Varying a nanobody against a LysR family regulator

The target is a LysR family transcriptional regulator from Hyphomicrobiales: MGGGTGGSGRSKESRGKEGQGRDATRLFLRVDFADGRRLGPGKIKLLEAIREHRSILAAAKAIGMSYRRAWLLVDELDRMFEQRVIVTFPGRRGAGTEVTAFGERVIALYRAMERQAAKATSGALDELTSALSADYHPKSHAEPGDPEADSPLAGPVAKQAG

The starting binder is this nanobody, numbered sequentially along its chain: EVQLVESGGGLVQAGGSLRLFCAASGFEVSNYVMAWLRQAPGKRREWVALIFMGGEPDYAKSVKDRFTISRDNAKNTVSLQMNSLKPEDTAIYFCAKFHGPGEYYIDSWGQGTQVTVSS

Modelled complex:
């Protein structure tokens, strides 16, 4: 791919794009357990937001997720593992919601796997990124329900083999 | 005092229908996530239908498209219409009020109503 005339040191091309973290090529990591349970970035981002906001409602708002969706994800997380990942205090709303020690461990393990996978695949990802067409235009004609046409996190139910 | 009273259970043949009712007192059903749960013999109690404060429903995969949860705010009731019933739907059904996600966060539930689906 052209543009690689960085020259010195970290010769990645700083072509004036400072906030490109949102636009950078990145790996989508999802753990599919043998019985169809799934752990992916949506659940992890929600847990991280709950850690920060101490409220499922506020956390959902912070990451652009409806309360209904956040409720269902937390419910699923608490059914997936033997240990609880969050605790919510009953009664008055003032007590809030916290991520448990096990919930923190789940976040840590996922983020560690994500970092390791990104590092291990960086060369292949750079090659693919360099091969992208500059003239690409998304089409709105993709068939509904085509797994590759949909957003990754918008994908709903999926049967998973281990 | 918060109370939830379920009714409408009974014996029905496979393929049939039943409608369950939950009368709530001591709180307004529209202010909470409300649910129907069921417990089959030897199994854990699990939610099968939810209705959120804004009226949005959600269903367990095993009952989706056969069950419909609804809420009547004026009567302070929650209902479950159960169609195309199967023997595996046999269980005690409970109405529940949640303060957070999942059964750990159920504030209250009723005594339950038995649904038996014969083949």
């Amino acid at each position: 791919m052209g543009g690689g005339t960085g020259g010195s040191g970290r010769s990645k091309e700083s072509r004036g794009k400072e906030g490109q973290g949102r636009d950078a090529t990145r790996l989508f990591l999802r753990v599919d357990f043998a019985d169809g349970r799934r752990l992916g970035p949506g659940k992890i981002k929600l847990l991280e937001a709950i850690r920060e906001h101490r409220s499922i409602l506020a956390a959902a708002k912070a990451i652009g997720m409806s309360y209904r969706r956040a409720w269902l994800l937390v419910d699923e997380l608490d059914r997936m593992f033997e240990q609880r990942v969050i605790v919510t205090f009953p009664g008055r709303r003032g007590a809030g919601t916290e991520v448990t020690a096990f919930g923190e461990r789940v976040i840590a393990l996922y983020r560690a796997m994500e970092r390791q996978a990104a590092k291990a695949t960086s060369g292949a990802l750079d090659e693919l990124t360099s091969a992208l067409s500059a003239d690409y235009h998304p089409k709105s004609h993709a068939e509904p329900g085509d797994p590759e046409a949909d957003s990754p996190l918008a994908g709903p139910v999926a049967k998973q083999a281990g | 005092e918060v109370q939830l009273v379920e009714s409408g259970g009974g014996l029905v043949q496979a393929g049939g229908s039943l409608r369950l009712f939950c009368a709530a007192s001591g709180f307004e059903v529209s202010n909470y996530v409300m649910a129907w749960l069921r417990q089959a013999p030897g199994k854990r109690r699990e939610w099968v239908a939810l209705i959120f404060m804004g009226g949005e429903p959600d269903y367990a995969k095993s009952v989706k498209d056969r069950f419909t949860i609804s809420r009547d705010n004026a009567k302070n009731t929650v209902s479950l219409q159960m169609n195309s019933l199967k023997p595996e739907d046999t269980a005690i059904y409970f109405c529940a009020k949640f303060h957070g996600p999942g059964e750990y966060y159920i504030d209250s539930w009723g005594q339950g109503t038995q649904v038996t689906v014969s083949s």

All structures and binding effects described here are computed predictions, not measurements.

How does the binder mutant Phe52→Thr + Pro101→Val rate? Phe52 rests against the target's Tyr67, Arg68 and Trp71, and Pro101 against its Ile56, Trp71, Val74 and Asp75. The pair is most likely very harmful, so the starting design remains the baseline. No reliable pose emerges, perhaps because both rings help seat the binder.

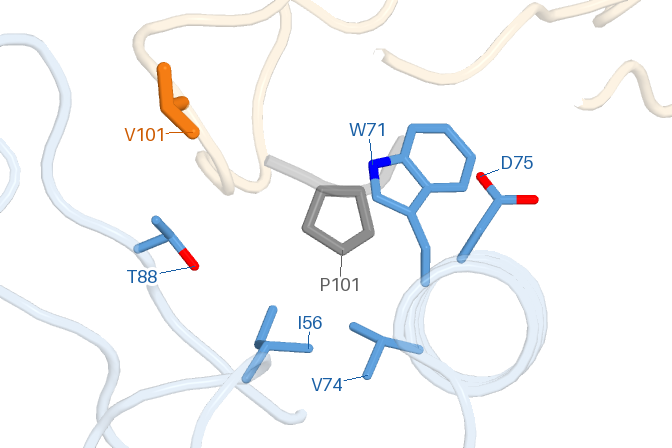
Pro101→Val is overlaid on the baseline pose, with the old side chain gray, the new one orange, and target residues including Trp71 blue. These views use one predicted model apiece and draw its polar contacts as dashes; some don't hold up in repeat predictions, and the text doesn't count them.

Where does Phe98→Val + His99→Lys land, given that these residues touch target Trp71 and Pro90, respectively? It is predicted far below the baseline, with no dependable pose. Valine may cover tryptophan less well than phenylalanine does.

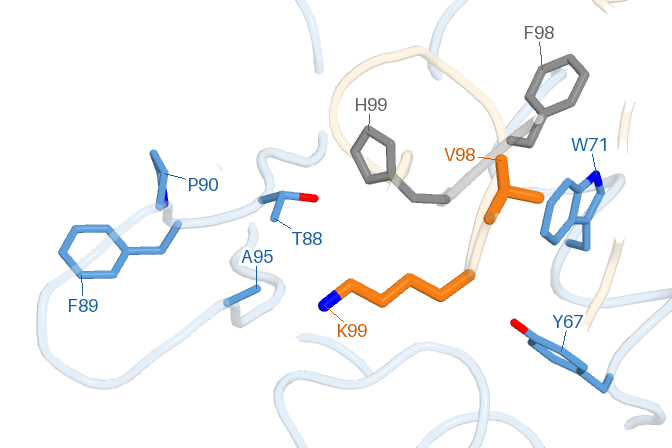
Phe98→Val + His99→Lys appears with target Trp71 and Pro90.

What would you expect from His99→Lys + Gly102→Ser + Tyr104→Gly + Tyr105→Gly? His99 meets target Pro90, Gly102 grazes target Trp71 and Asp75, and the tyrosines together reach target Arg84 and Ile86 through Thr88. The prediction is a steep decline and uncertain placement, plausibly reflecting lost aromatic surface and a floppier loop.

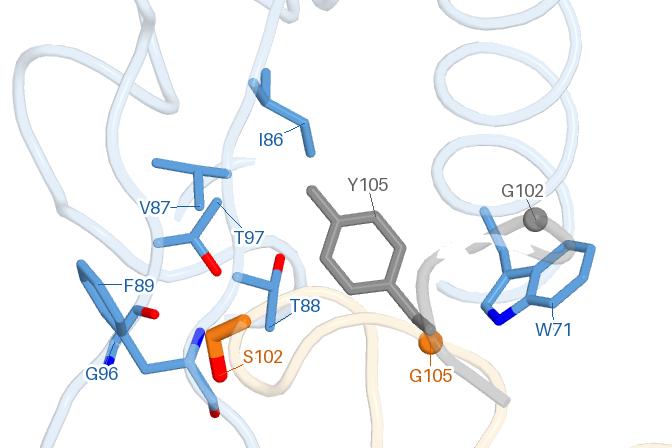
Gly102→Ser + Tyr105→Gly is overlaid near target Trp71, Val87 and Thr88.

Is Glu56→Ala + Gly102→Asn likely to strengthen binding? Glu56 only brushes target Arg68, as Gly102 does target Trp71 and Asp75. No, predicted binding is much weaker, without a clear pose. Such light contacts do not explain the drop.

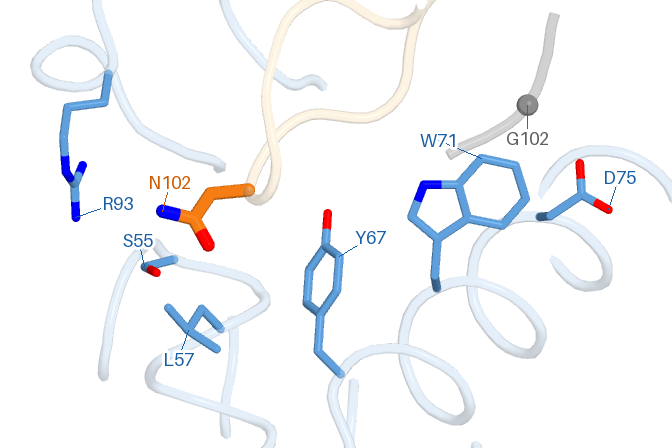
Gly102→Asn is overlaid near target Trp71 and Asp75.

How does Val33→Leu + Pro101→Arg rate, when both original residues lean on target Trp71? It is predicted to be very harmful and finds no convincing fit. The larger side chains may crowd the tryptophan.

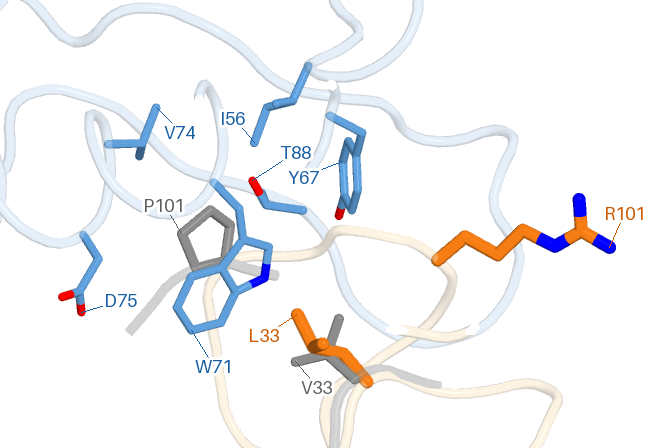
Val33→Leu + Pro101→Arg is overlaid near target Ile56, Trp71 and Val74.

Where does His99→Lys + Tyr104→Gly land, replacing the partners of target Pro90 and Arg84? It falls far below the baseline in the prediction, its pose unresolved. Losing either ring could cost useful packing.

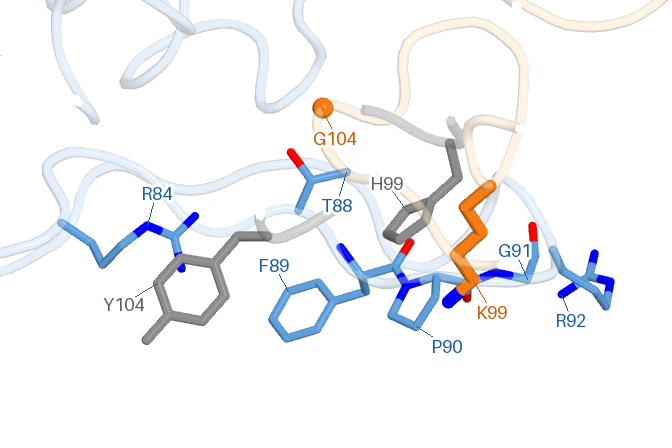
His99→Lys + Tyr104→Gly is overlaid near target Arg84 and Pro90.

What would you anticipate from Glu28→Thr + Asn31→Asp + Asp58→Glu + His99→Leu? The first two positions make no steady contact, Asp58 forms a salt bridge with target Arg68 and touches target Leu72, and His99 meets target Pro90. An improvement is predicted, and all four mutations enter the baseline. Glu58 and Leu99 keep the same partners. Glutamate's longer reach or leucine's nonpolar fit against proline may help, though neither is tested alone.

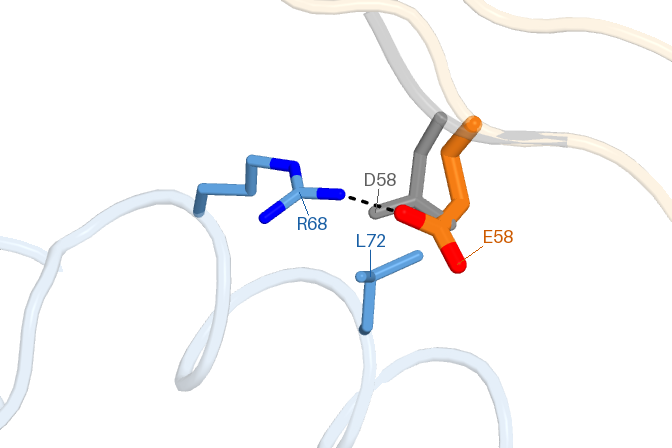
Asp58→Glu appears with target Arg68 and Leu72.

Is Val33→Ala + Glu56→Lys + Phe98→Leu + Pro101→Gly likely to help? Glu56 skims target Arg68, and the other three press against target Trp71. No, expected binding is far weaker, with no trustworthy pose. The mutant probably strips packing from the tryptophan while bringing a positive charge toward the arginine.

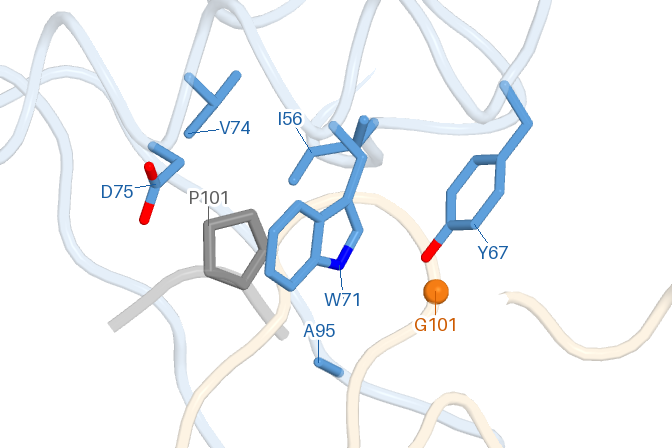
Pro101→Gly is overlaid near target Ile56, Trp71 and Val74.

How does Phe52→Gln + Pro57→Tyr + Leu99→Ile + Pro101→Val rate? Phe52 and Pro101 contact the target's Trp71 helix, Pro57's backbone hydrogen-bonds to target Arg68, and Leu99 touches target Pro90. It is most likely very harmful. Placement becomes uncertain, possibly because two rings against that helix disappear.

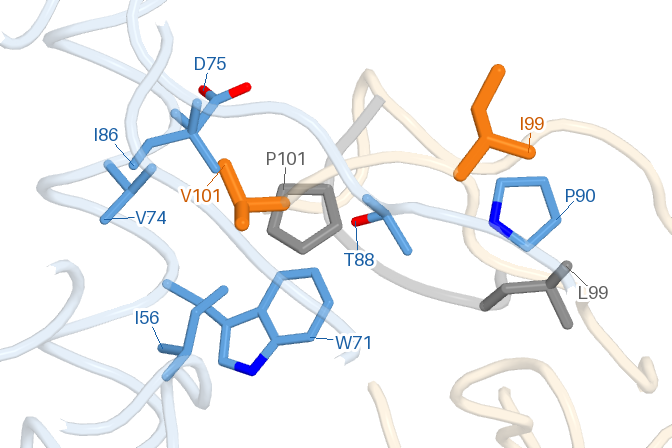
Leu99→Ile + Pro101→Val appears with target Trp71, Val74 and Pro90.

Where does Met53→Ile + Tyr105→Gly land? Met53 lies against target Tyr67, while Tyr105 has no steady contact in this baseline. It is predicted above the baseline and replaces it. Ile53 only grazes the tyrosine, Gly105 makes no steady contact, and the pose shifts. Binder Pro101 trades packing against target Ile56, Trp71 and Val74 for a backbone hydrogen bond with target Leu57, while binder Val33 and Leu99 gain target Tyr67 and Thr88, respectively. Glycine may let the binder's CDR3 loop settle differently.

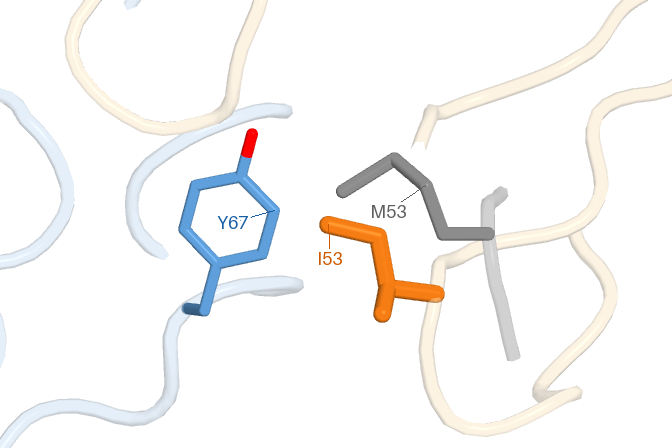
Met53→Ile appears with target Tyr67.

What would you expect from Phe98→Pro + Tyr104→Gly? Phe98 touches target Trp71, and Tyr104 now lies against target Trp71, Val74, Asp75 and Asp78. A large decline is predicted, without a settled pose. Removing both aromatic rings probably hollows out the interface.

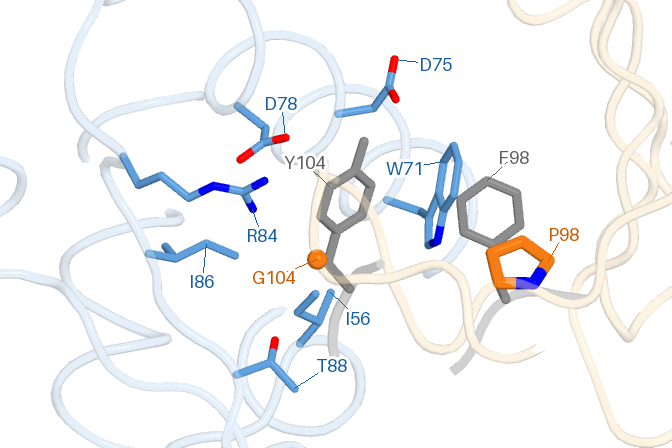
Phe98→Pro + Tyr104→Gly is overlaid near target Trp71, Asp75 and Asp78.

Is Ile53→Met + Pro57→Thr likely to strengthen binding? Ile53 brushes target Tyr67, and Pro57's backbone hydrogen-bonds to target Arg68. Yes, predicted binding improves, making this the baseline. Met53 regains packing against the tyrosine, while Thr57 only skims the arginine. Flexible methionine may suit the ring better, which would suggest the previous gain owed more to Tyr105→Gly.

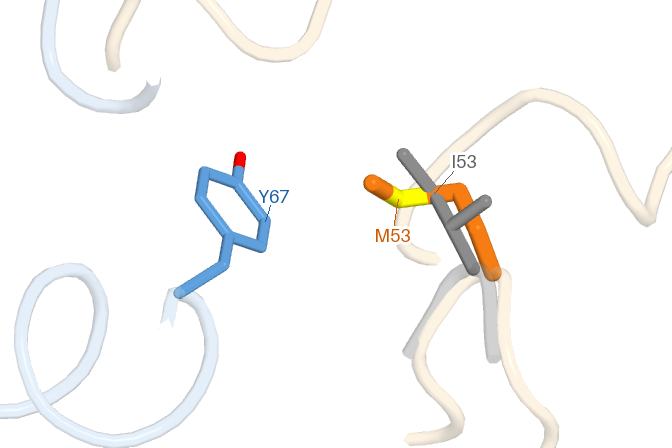
Ile53→Met appears with target Tyr67.

How does Val33→Met + Glu58→Asp + Pro101→Tyr + Tyr104→Pro rate? Val33 and Tyr104 contact target Trp71, Glu58 pairs with target Arg68, and Pro101 meets target Leu57 and Tyr67. It is predicted to be very harmful, leaving no reliable pose. Aspartate formed the salt bridge earlier, so the other mutations seem likelier causes.

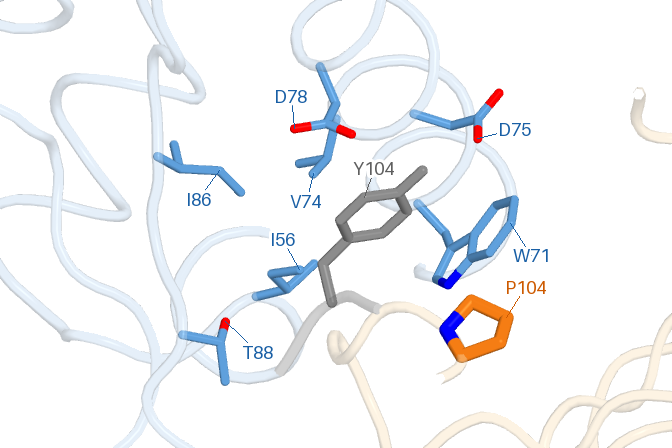
Tyr104→Pro is overlaid near target Trp71, Asp75 and Asp78.

Where does Phe52→Tyr + Thr57→Glu + Pro101→Leu + Gly102→Leu land? Phe52 and, lightly, Thr57 touch target Arg68, while Pro101 and Gly102 bond backbone to backbone with target Leu57 and Ile56. The prediction puts it far below the baseline, with uncertain placement. Two leucines may distort the turn that presents those backbone groups.

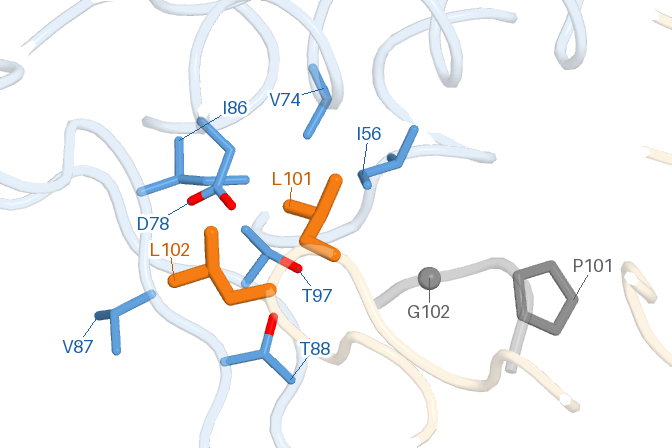
Pro101→Leu + Gly102→Leu is overlaid near target Ile56, Val74 and Thr97.

What would you anticipate from Phe52→Leu + Glu56→Arg? Phe52 spans target Tyr67, Arg68, Trp71 and Leu72, and Glu56 rests against that arginine. Predicted binding declines sharply, and no clear pose forms. Leucine may underfill the site, and the two arginines may repel.

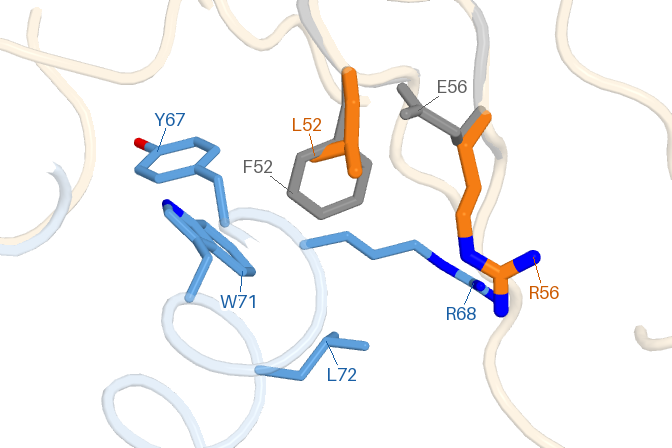
Phe52→Leu + Glu56→Arg is overlaid near target Tyr67, Arg68, Trp71 and Leu72.

Is Glu56→Asp + Phe98→Leu + Gly102→Lys + Tyr104→Ile likely to help? The old residues' target partners include Arg68, Trp71, Ile56 and Asp75, respectively. No, computed binding is much weaker, with no dependable pose. Among several possible causes, isoleucine cannot reproduce tyrosine's side-chain hydrogen bond to target Asp75.

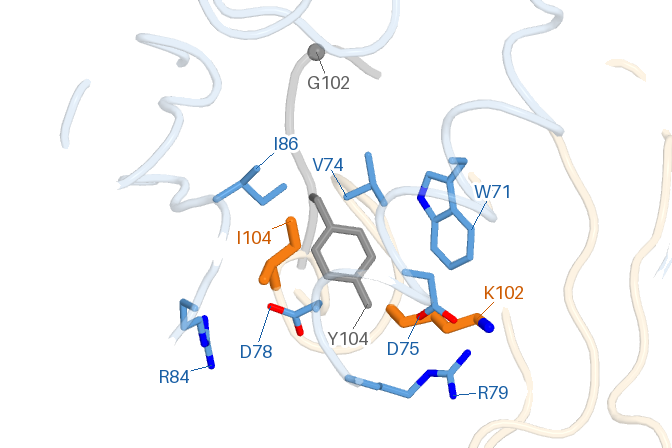
Gly102→Lys + Tyr104→Ile is overlaid near target Trp71, Asp75 and Asp78.

How does Thr57→Pro + Pro101→Thr + Gly102→Glu + Tyr104→Val rate? In order, these positions meet target Arg68, Leu57, Ile56 and the Trp71 helix. It is most likely very harmful, and its placement is unclear. Earlier baselines carried Pro57, so the three CDR3 mutations are the likelier cause.

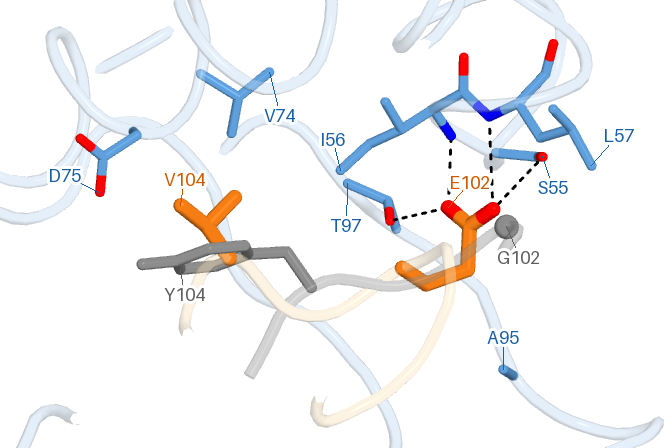
Gly102→Glu + Tyr104→Val appears with target Ile56, Leu57 and Asp75.

Where does Val33→Asn + Glu103→Leu land? Val33 sits against target Trp71, and Glu103 against target Thr88 and Gly96. It is predicted far below the baseline. Asn33 merely grazes target Tyr67 and Trp71, and Leu103 makes no steady contact. The pose shifts, separating binder Met53 from target Tyr67 and moving binder Pro101 from target Leu57 back to target Ile56, Trp71 and Val74. Polar asparagine may suit the tryptophan poorly, or glutamate may have steadied the loop.

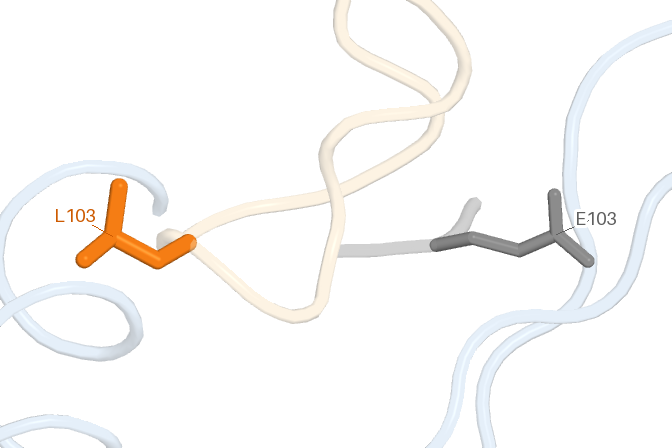
Glu103→Leu is shown with the old binder laid onto the new pose and no target residue close enough to draw.

The best design overall, predicted to bind far better than the start, carries Glu28→Thr + Asn31→Asp + Pro57→Thr + Asp58→Glu + His99→Leu + Tyr105→Gly: EVQLVESGGGLVQAGGSLRLFCAASGFTVSDYVMAWLRQAPGKRREWVALIFMGGETEYAKSVKDRFTISRDNAKNTVSLQMNSLKPEDTAIYFCAKFLGPGEYGIDSWGQGTQVTVSS

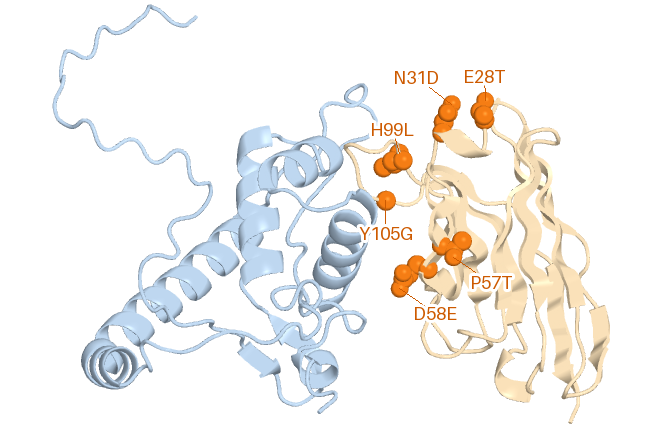
The whole complex shows the target in pale blue and the binder in pale orange, with side chains that differ from the start as orange spheres.

The predictions favor a binder that surrounds target Trp71 with nonpolar and aromatic side chains: Val33, Leu50, Phe52, Phe98 and Tyr104. Around that core, binder Trp47 and Tyr104 hydrogen-bond to target Asp75, the acidic Glu56 and Glu58 face target Arg68, and Met53 covers target Tyr67. In the binder's CDR3, they favor nonpolar Leu99 against target Thr88 and Pro90, Pro101 and Gly102 bonding to the backbone of target Leu57 and Ile56, Glu103 beside target Gly96, and room for glycine at position 105.

They disfavor mutants that shrink the binder's core aromatics, replace Val33, Pro101 or Gly102, or put a positive charge at position 56 or 99. Because every mutant combines changes, these preferences are firmer for the combinations than for any single residue.